Changing a minibinder against a DUF721 domain-containing protein

The target is a DUF721 domain-containing protein from Burkholderiales.

Target sequence: MRTVRVREAVPVIQAVQRAPGLAGLAQLADLSAQCLKTVAPLIPAGMRSGVQAGPLNEGQWCLLAANSAVAAKLRQLVPAFAAHLRTHGHDVQEIRIKISMQR

Starting binder sequence: SEEEEEKLERYIEMILEEILELAEEGGEESATKIWRLFSQLLEVAREDPDIVPKLIGVLKILKELHPEAIKKIREKLKDSEDPVAKILKRVIDQ

Structure prediction before any mutation:
């Protein structure tokens, strides 16, 4: 329904109004999942199941790691992720690595 | 579908957790990031009232952990006529 462009973490024409709630949030979730799919080949295959796509916040992207070992590896890879995302048209300026509190 | 709803619910929970982590960092930069995430959920709360209690809970925690974020949220909501925003402003002012 609503069009959310990849650069849309910062809507310009709707400085007063943003795209609608649930649909807009679902598009952000989809964009986050796309970012993970894009960088997944750079993640060691044995670690991929320990990585989840997290929130997008105006050029900041969170990645969730299952444990501290996965988080440490992802942190080493952040510069490669950033370069790869830009090459594939994603406007990500900052990547935060977080350890998931999931059980 | 159920799978789409579950994905969205998980994303909302991840946003809530990110707000709380930013709250512990303090400062104006984290306040701006908190507001941006909070406003994403505020847009959802206008369509799904089940989100309102989650936002209230976040505000109560922010009142203790991140006064700068509370000030920014109060300023952003001060002229809103949205019923959800009025509820949240009342929580801030208690």
């Amino acid at each position: 329904m609503r069009t959310v462009r990849v650069r849309e973490a910062v809507p310009v024409i709707q400085a007063v109004q943003r795209a609608p709630g649930l649909a807009g949030l679902a598009q952000l979730a989809d964009l986050s999942a796309q970012c993970l799919k894009t960088v997944a080949p750079l993640i060691p295959a044995g670690m991929r199941s320990g990585v989840q796509a997290g929130p997008l916040n105006e050029g900041q992207w969170c990645l969730l790691a299952a444990n501290s070992a996965v988080a440490a590896k992802l942190r080493q890879l952040v510069p490669a992720f950033a370069a790869h995302l830009r090459t594939h048209g994603h406007d990500v300026q900052e990547i935060r690595i977080k350890i998931s509190m999931q059980r | 579908s159920e799978e789409e709803e579950e994905k969205l619910e998980r994303y909302i929970e991840m946003i809530l957790e990110e707000i709380l982590e930013l709250a512990e960092e303090g400062g104006e930069e984290s306040a701006t990031k908190i507001w941006r995430l909070f406003s994403q959920l505020l847009e959802v709360a206008r369509e799904d009232p089940d989100i309102v209690p989650k936002l209230i809970g976040v505000l109560k925690i922010l009142k203790e952990l991140h006064p700068e974020a509370i000030k920014k949220i109060r300023e952003k909501l001060k002229d809103s006529e949205d019923p959800v925003a009025k509820i949240l402003k009342r929580v801030i002012d208690q």

Every structure and binding outcome here comes from computation rather than experiment.

Q: Is predicted binding to the target preserved, improved, or reduced following Y11I + V44L in the binder?

A: Greatly reduced. In the starting design, Y11 on the first helix lies against target L25, L28, A29 and P55 and hydrogen bonds to the backbone of L56. V44, on the second helix, meets target G21, L22 and L25. The mutant cannot be placed reliably on the target. Isoleucine lacks tyrosine's reach and hydroxyl, a plausible cause, but the bulkier leucine at 44 may also contribute.

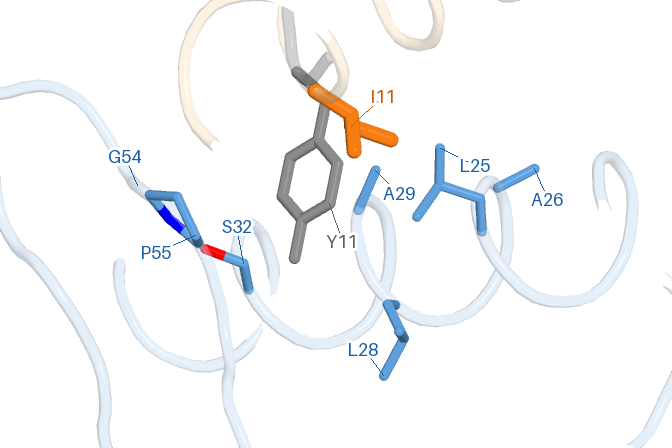
Y11I near target L25, L28, A29 and P55, with the mutant laid onto the earlier pose, the old side chain in gray, the new in orange and target residues in blue. Dashes in these pictures mark polar contacts in a single prediction; the discussion ignores those that don't recur across predictions.

Q: Following E17I, how does the binder compare with the current lead, still the starting design, in modelled binding?

A: It binds worse in the model. E17, on the first helix, only grazes target K98, and isoleucine only grazes target Q102. Binder E21 even gains a salt bridge to K98, so the contacts leave the decline unexplained.

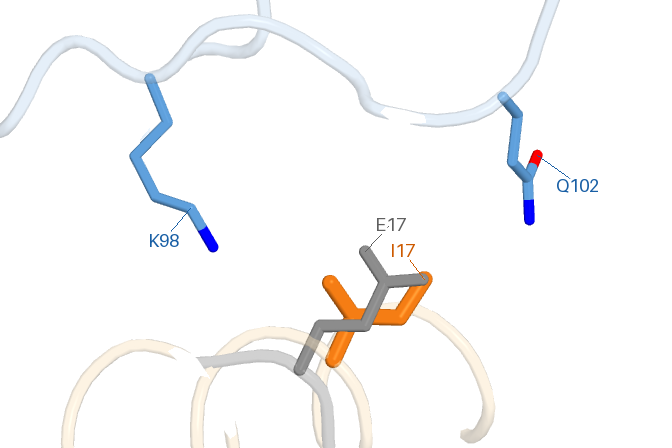
E17I with target K98 and Q102.

Q: Is M14I + K33A expected to make this binder stickier to the target?

A: No, it is predicted to be far less sticky. M14, on the first helix, rests on target P55 and L64, and isoleucine keeps both while adding G54. K33, on the second helix, lies against target Q60, forms a salt bridge with E94 and makes a backbone hydrogen bond to N57. Alanine retains only a faint touch on N57. Binder E18 also loses its contact with target C62 and its salt bridges to R96 and K98, although binder E25 picks up K98. The weakened charge pairing may matter, but this mutant cannot separate the two changes.

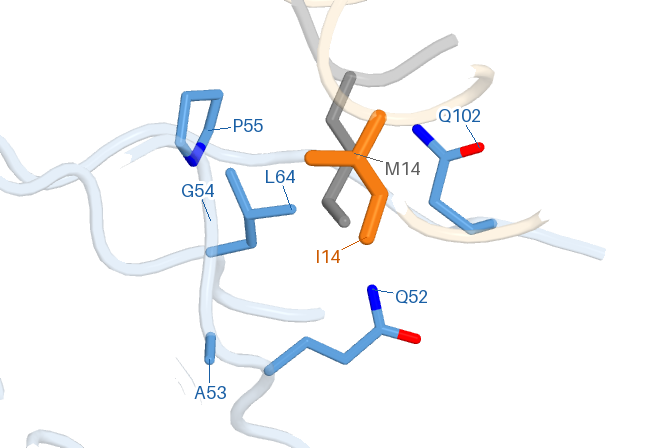
M14I with target G54, P55 and L64.

Q: Is the M14L + I15T mutant predicted to be the better binder here?

A: Yes, predicted better, and it becomes the current lead with both changes carried forward. Leucine at 14 covers target P55 and L64, as methionine did. Next door, threonine barely reaches P55, which I15 had rested against, and binder V44 loses touch with target G21. The contacts offer no clear reason for the gain. Leucine may fill the hydrophobic site with less flexibility than methionine, but neither change can be credited alone.

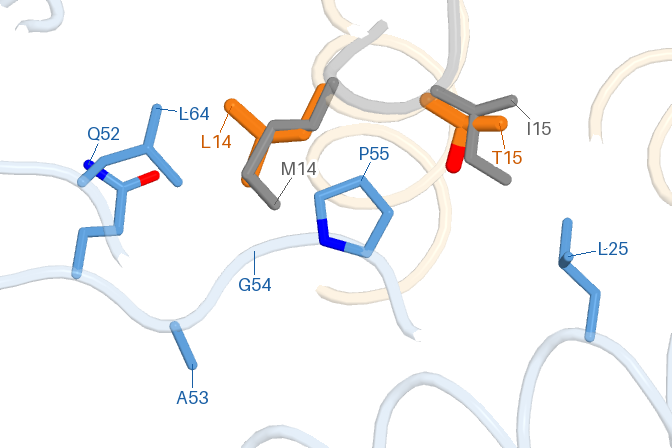
M14L + I15T with target L25, G54, P55 and L64.

Q: Is computed binding to the target enhanced by the K7E + L14A mutant?

A: No, sharply diminished. K7, early in the first helix, lies against target A29 and forms a salt bridge with D30. Glutamate brings the same charge as D30 and makes no lasting contact. Alanine at 14 still meets target P55 but falls short of L64. The lost ion pair and the reduced hydrophobic cover could each be costly.

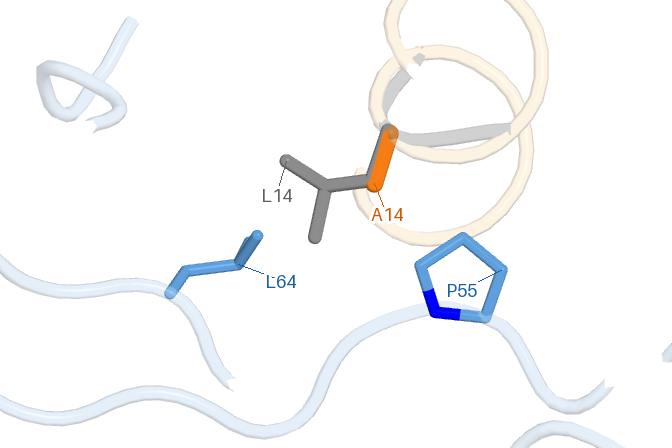
L14A with target P55 and L64, the old binder laid onto the new pose.

Q: Is predicted binding preserved, improved, or reduced following E18Y + E25D?

A: Reduced by a wide margin. E18, on the first helix, lies against target C62 and R96 and forms salt bridges with R96 and K98. Tyrosine touches P55, C62 and K98 but has no charge to pair with these basic strand residues. Aspartate at 25 keeps the salt bridge to target R96, which makes position 18 the likelier cause.

The disturbance also spreads. Binder L14 loses target P55, binder Q40 loses target L28, and binder K33 gives up its backbone bond to target N57 while coming close to the like-charged R96.

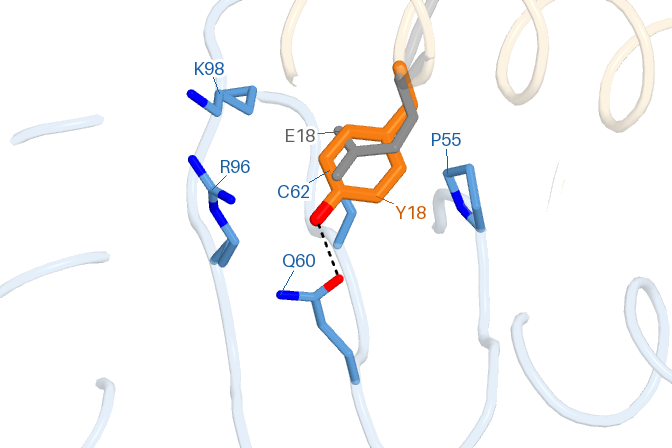
E18Y with target P55, C62, R96 and K98, the old binder laid onto the new pose.

Q: Following L41R, how does the binder compare with the current lead in modelled binding?

A: It binds much worse in the model, which finds no dependable arrangement for the complex. L41, on the second helix, sits against target L25. Arginine puts a long, charged side chain into that nonpolar contact, probably a poor match, and it might also disturb the binder's own helix packing.

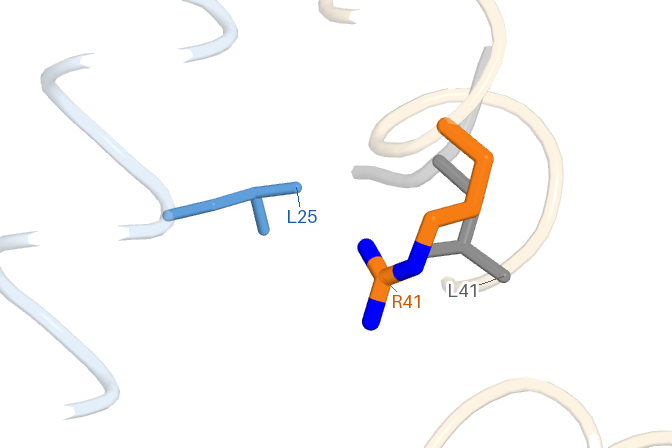
L41R with target L25.

Q: Is E25V + E47D expected to make this binder stickier to the target?

A: No, it is predicted to be less sticky. Valine at 25, near the end of the first helix, gives up the salt bridge to target R96 and finds no stable replacement. At 47, on the second helix, aspartate does what glutamate did, touching target L22 and hydrogen bonding to its backbone. The missing salt bridge is the more visible explanation, though the shorter acid at 47 may play a part.

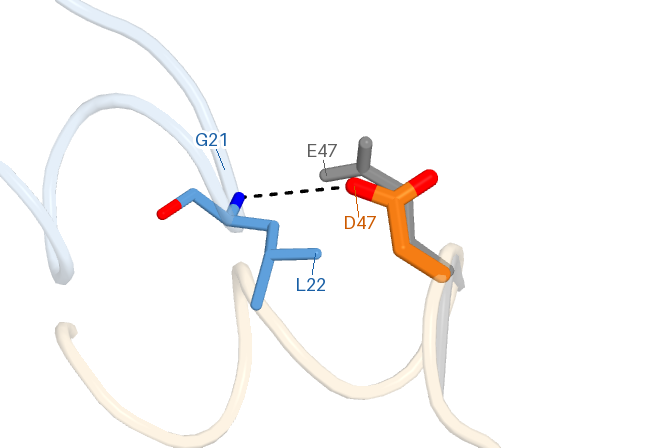
E47D with target G21 and L22.

Q: Is the E47R mutant predicted to be the better binder here?

A: No, predicted far worse. Arginine loses both the contact with target L22 and the hydrogen bond to its backbone. L22 lies near the start of a helix, where exposed backbone NH groups suit an acceptor such as a carboxylate. That would explain why glutamate and aspartate both form the bond while arginine, a donor, does not.

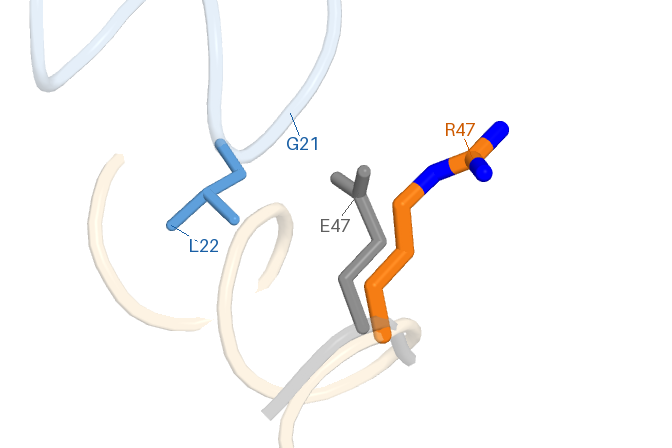
E47R with target G21 and L22.

Q: Is computed binding to the target enhanced by the L14I mutant?

A: No, strongly diminished. Isoleucine meets target P55 and L64 just as leucine does, and the only contact lost is between binder E18 and target C62. That loss also appeared with M14I + K33A. Branching close to the backbone may shift how the first helix sits on the target's strands, although the contacts hardly account for so large a drop.

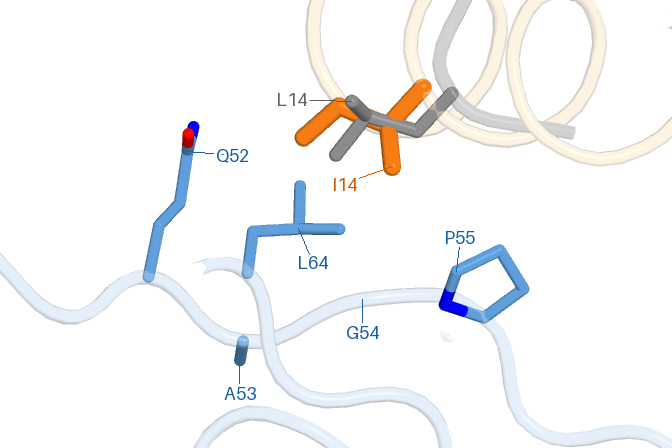
L14I with target G54, P55 and L64.

Q: Is predicted binding preserved, improved, or reduced following K33H?

A: Heavily reduced. Histidine stays against target Q60, but the salt bridge to E94 and the backbone hydrogen bond to N57 disappear. Binder E18 again loses target C62. Histidine is shorter than lysine and mostly uncharged, so it is probably a poor partner for the acidic E94.

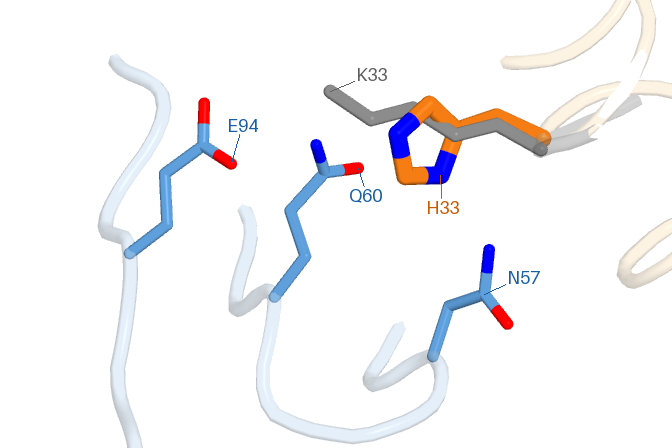
K33H with target N57, Q60 and E94.

Q: Following E17L, how does the binder compare with the current lead in modelled binding?

A: It binds far worse in the model. In the current lead, E17 hydrogen bonds to target Q102, whereas leucine makes no persistent contact. Binder K33 also ends up near target R96, positive beside positive. Since isoleucine fared poorly here too, this position seems to prefer a polar or acidic side chain, perhaps because the nearby target surface is polar and basic.

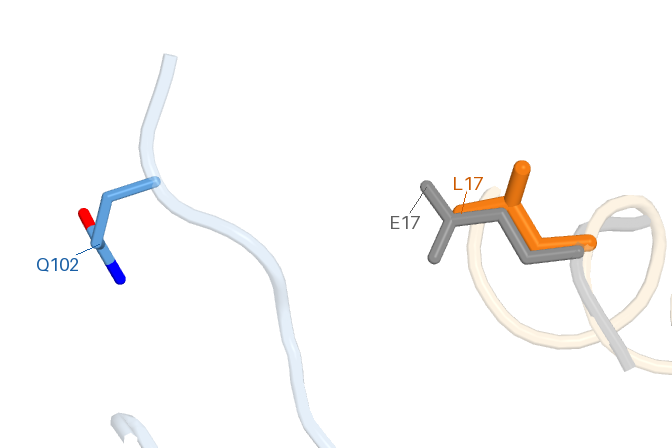
E17L with target Q102.

Q: Is L8I + K33H expected to make this binder stickier to the target?

A: No, it is predicted to be much less sticky. L8, on the first helix, spans target L22, L25 and A26, but isoleucine keeps only A26. This time histidine at 33 retains the backbone bond to target N57 and both touches and hydrogen bonds to Q60, while the binder's own L22 gains contact with target R96. The salt bridge to target E94 is still missing, as in every replacement of K33 tried. K33H alone already causes a large predicted loss, so the cost of L8I is uncertain.

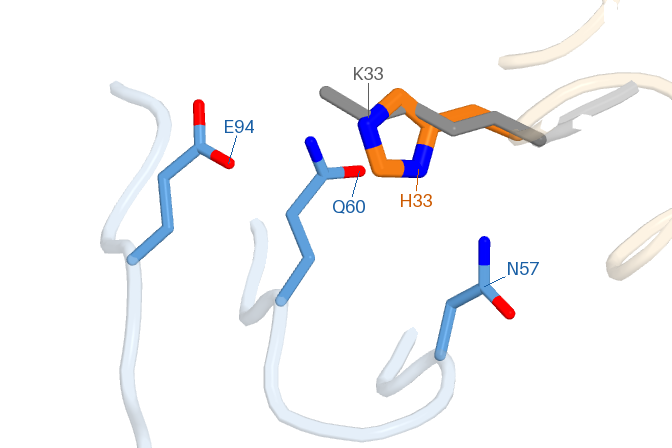
K33H with target N57, Q60 and E94.

Q: Is the Q40A mutant predicted to be the better binder here?

A: No, predicted much worse, with no trustworthy placement on the target. Q40, on the second helix, lies against target L28, and in the starting design it also hydrogen bonds to the backbone of L56. Alanine has neither the length nor the amide, so it probably leaves a gap between these two parts of the target.

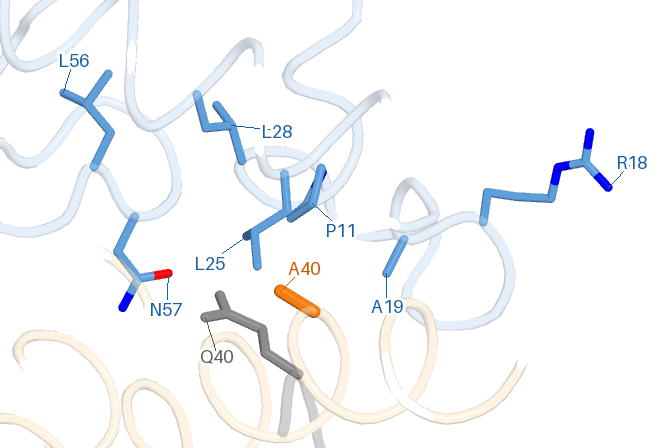
Q40A with target L25, L28, L56 and N57.

Q: Is computed binding to the target enhanced by the E21D mutant?

A: Yes, enhanced, and this mutant becomes the current lead, adding E21D to M14L + I15T. E21, on the first helix, touches target K98 without forming a salt bridge. Aspartate keeps the contact and makes the bridge. The charge is unchanged, so the shorter side chain probably holds its carboxylate in a better place for the lysine.

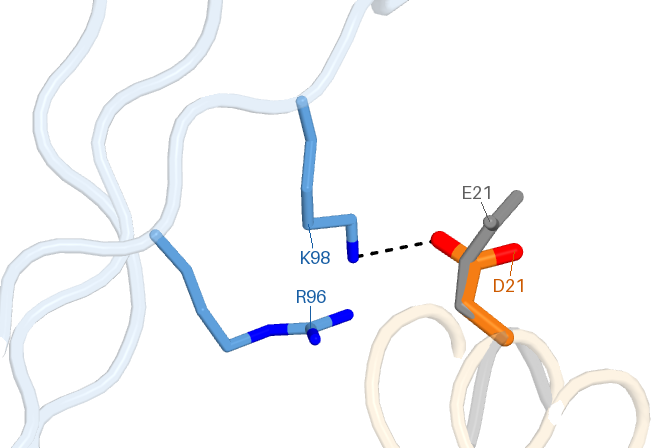
E21D with target R96 and K98, the old binder laid onto the new pose.

Q: Is predicted binding preserved, improved, or reduced following E18N?

A: Severely reduced, and the model no longer settles on a convincing complex. E18 lies against target C62 and bridges to both R96 and K98. Asparagine is polar but shorter and neutral. Together with the earlier tyrosine mutant, this suggests that the site needs a negative charge with enough reach.

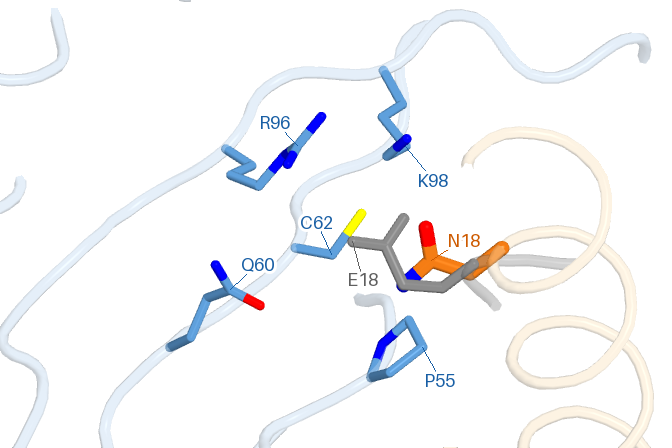
E18N with target C62, R96 and K98.

Q: Following E4F + D48V, how does the binder compare with the current lead in modelled binding?

A: It binds comparably in the model, so neither change is kept. E4, near the start of the first helix, and D48, in the loop after the second, have no regular target partners. Phenylalanine reaches target A26 and valine reaches target L22, while binder E47 stops resting against L22. The new hydrophobic contacts may be too peripheral to help, or may be offset by that loss.

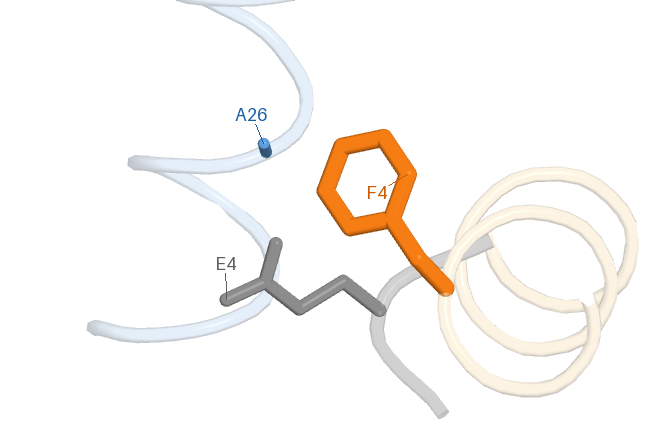
E4F with target A26.

The best design overall carries M14L + I15T + E21D. It is predicted to bind better than the starting design, and its interface is modelled with confidence.

Final binder sequence: SEEEEEKLERYIELTLEEILDLAEEGGEESATKIWRLFSQLLEVAREDPDIVPKLIGVLKILKELHPEAIKKIREKLKDSEDPVAKILKRVIDQ

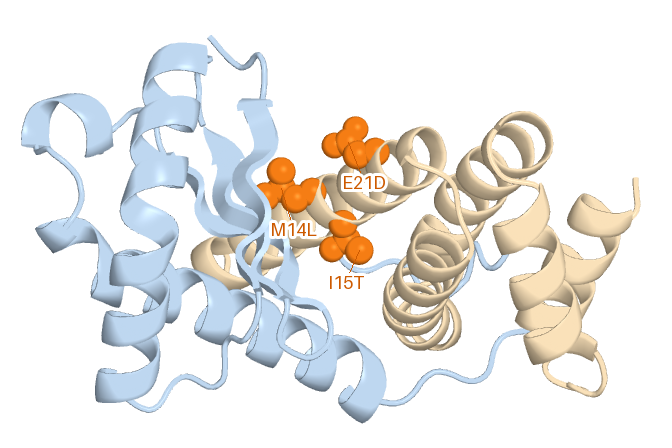
The whole final complex, with the target in pale blue, the binder in pale orange and the side chains that differ from the start as orange spheres.

The predictions favor a binder that covers the target's nonpolar patch around L22, L25, L28, P55 and L64. Binder L8, Y11, I12, L14, L41 and V44 supply that cover in these designs, with leucine preferred over isoleucine at 14. Long side chains with polar tips, Y11 and Q40, also reach the backbone of target L56, while an acid at 47 accepts hydrogen bonds from the backbone of target G21 and L22.

Around that patch, the predictions favor matched charges. Binder E18, D21 and E25 face target R96 and K98, with the shorter acid preferred at 21. Binder K33 pairs with target E94, K7 with D30 and R36 with E58, though R36 is untested and K7 is changed only alongside another residue.

The predictions argue against neutral side chains at 18, alanine at 40, arginine at 41 or 47, histidine at 33 and hydrophobic residues at 17. Extra hydrophobic contacts at the rim, tried together at 4 and 48, bring no computed gain.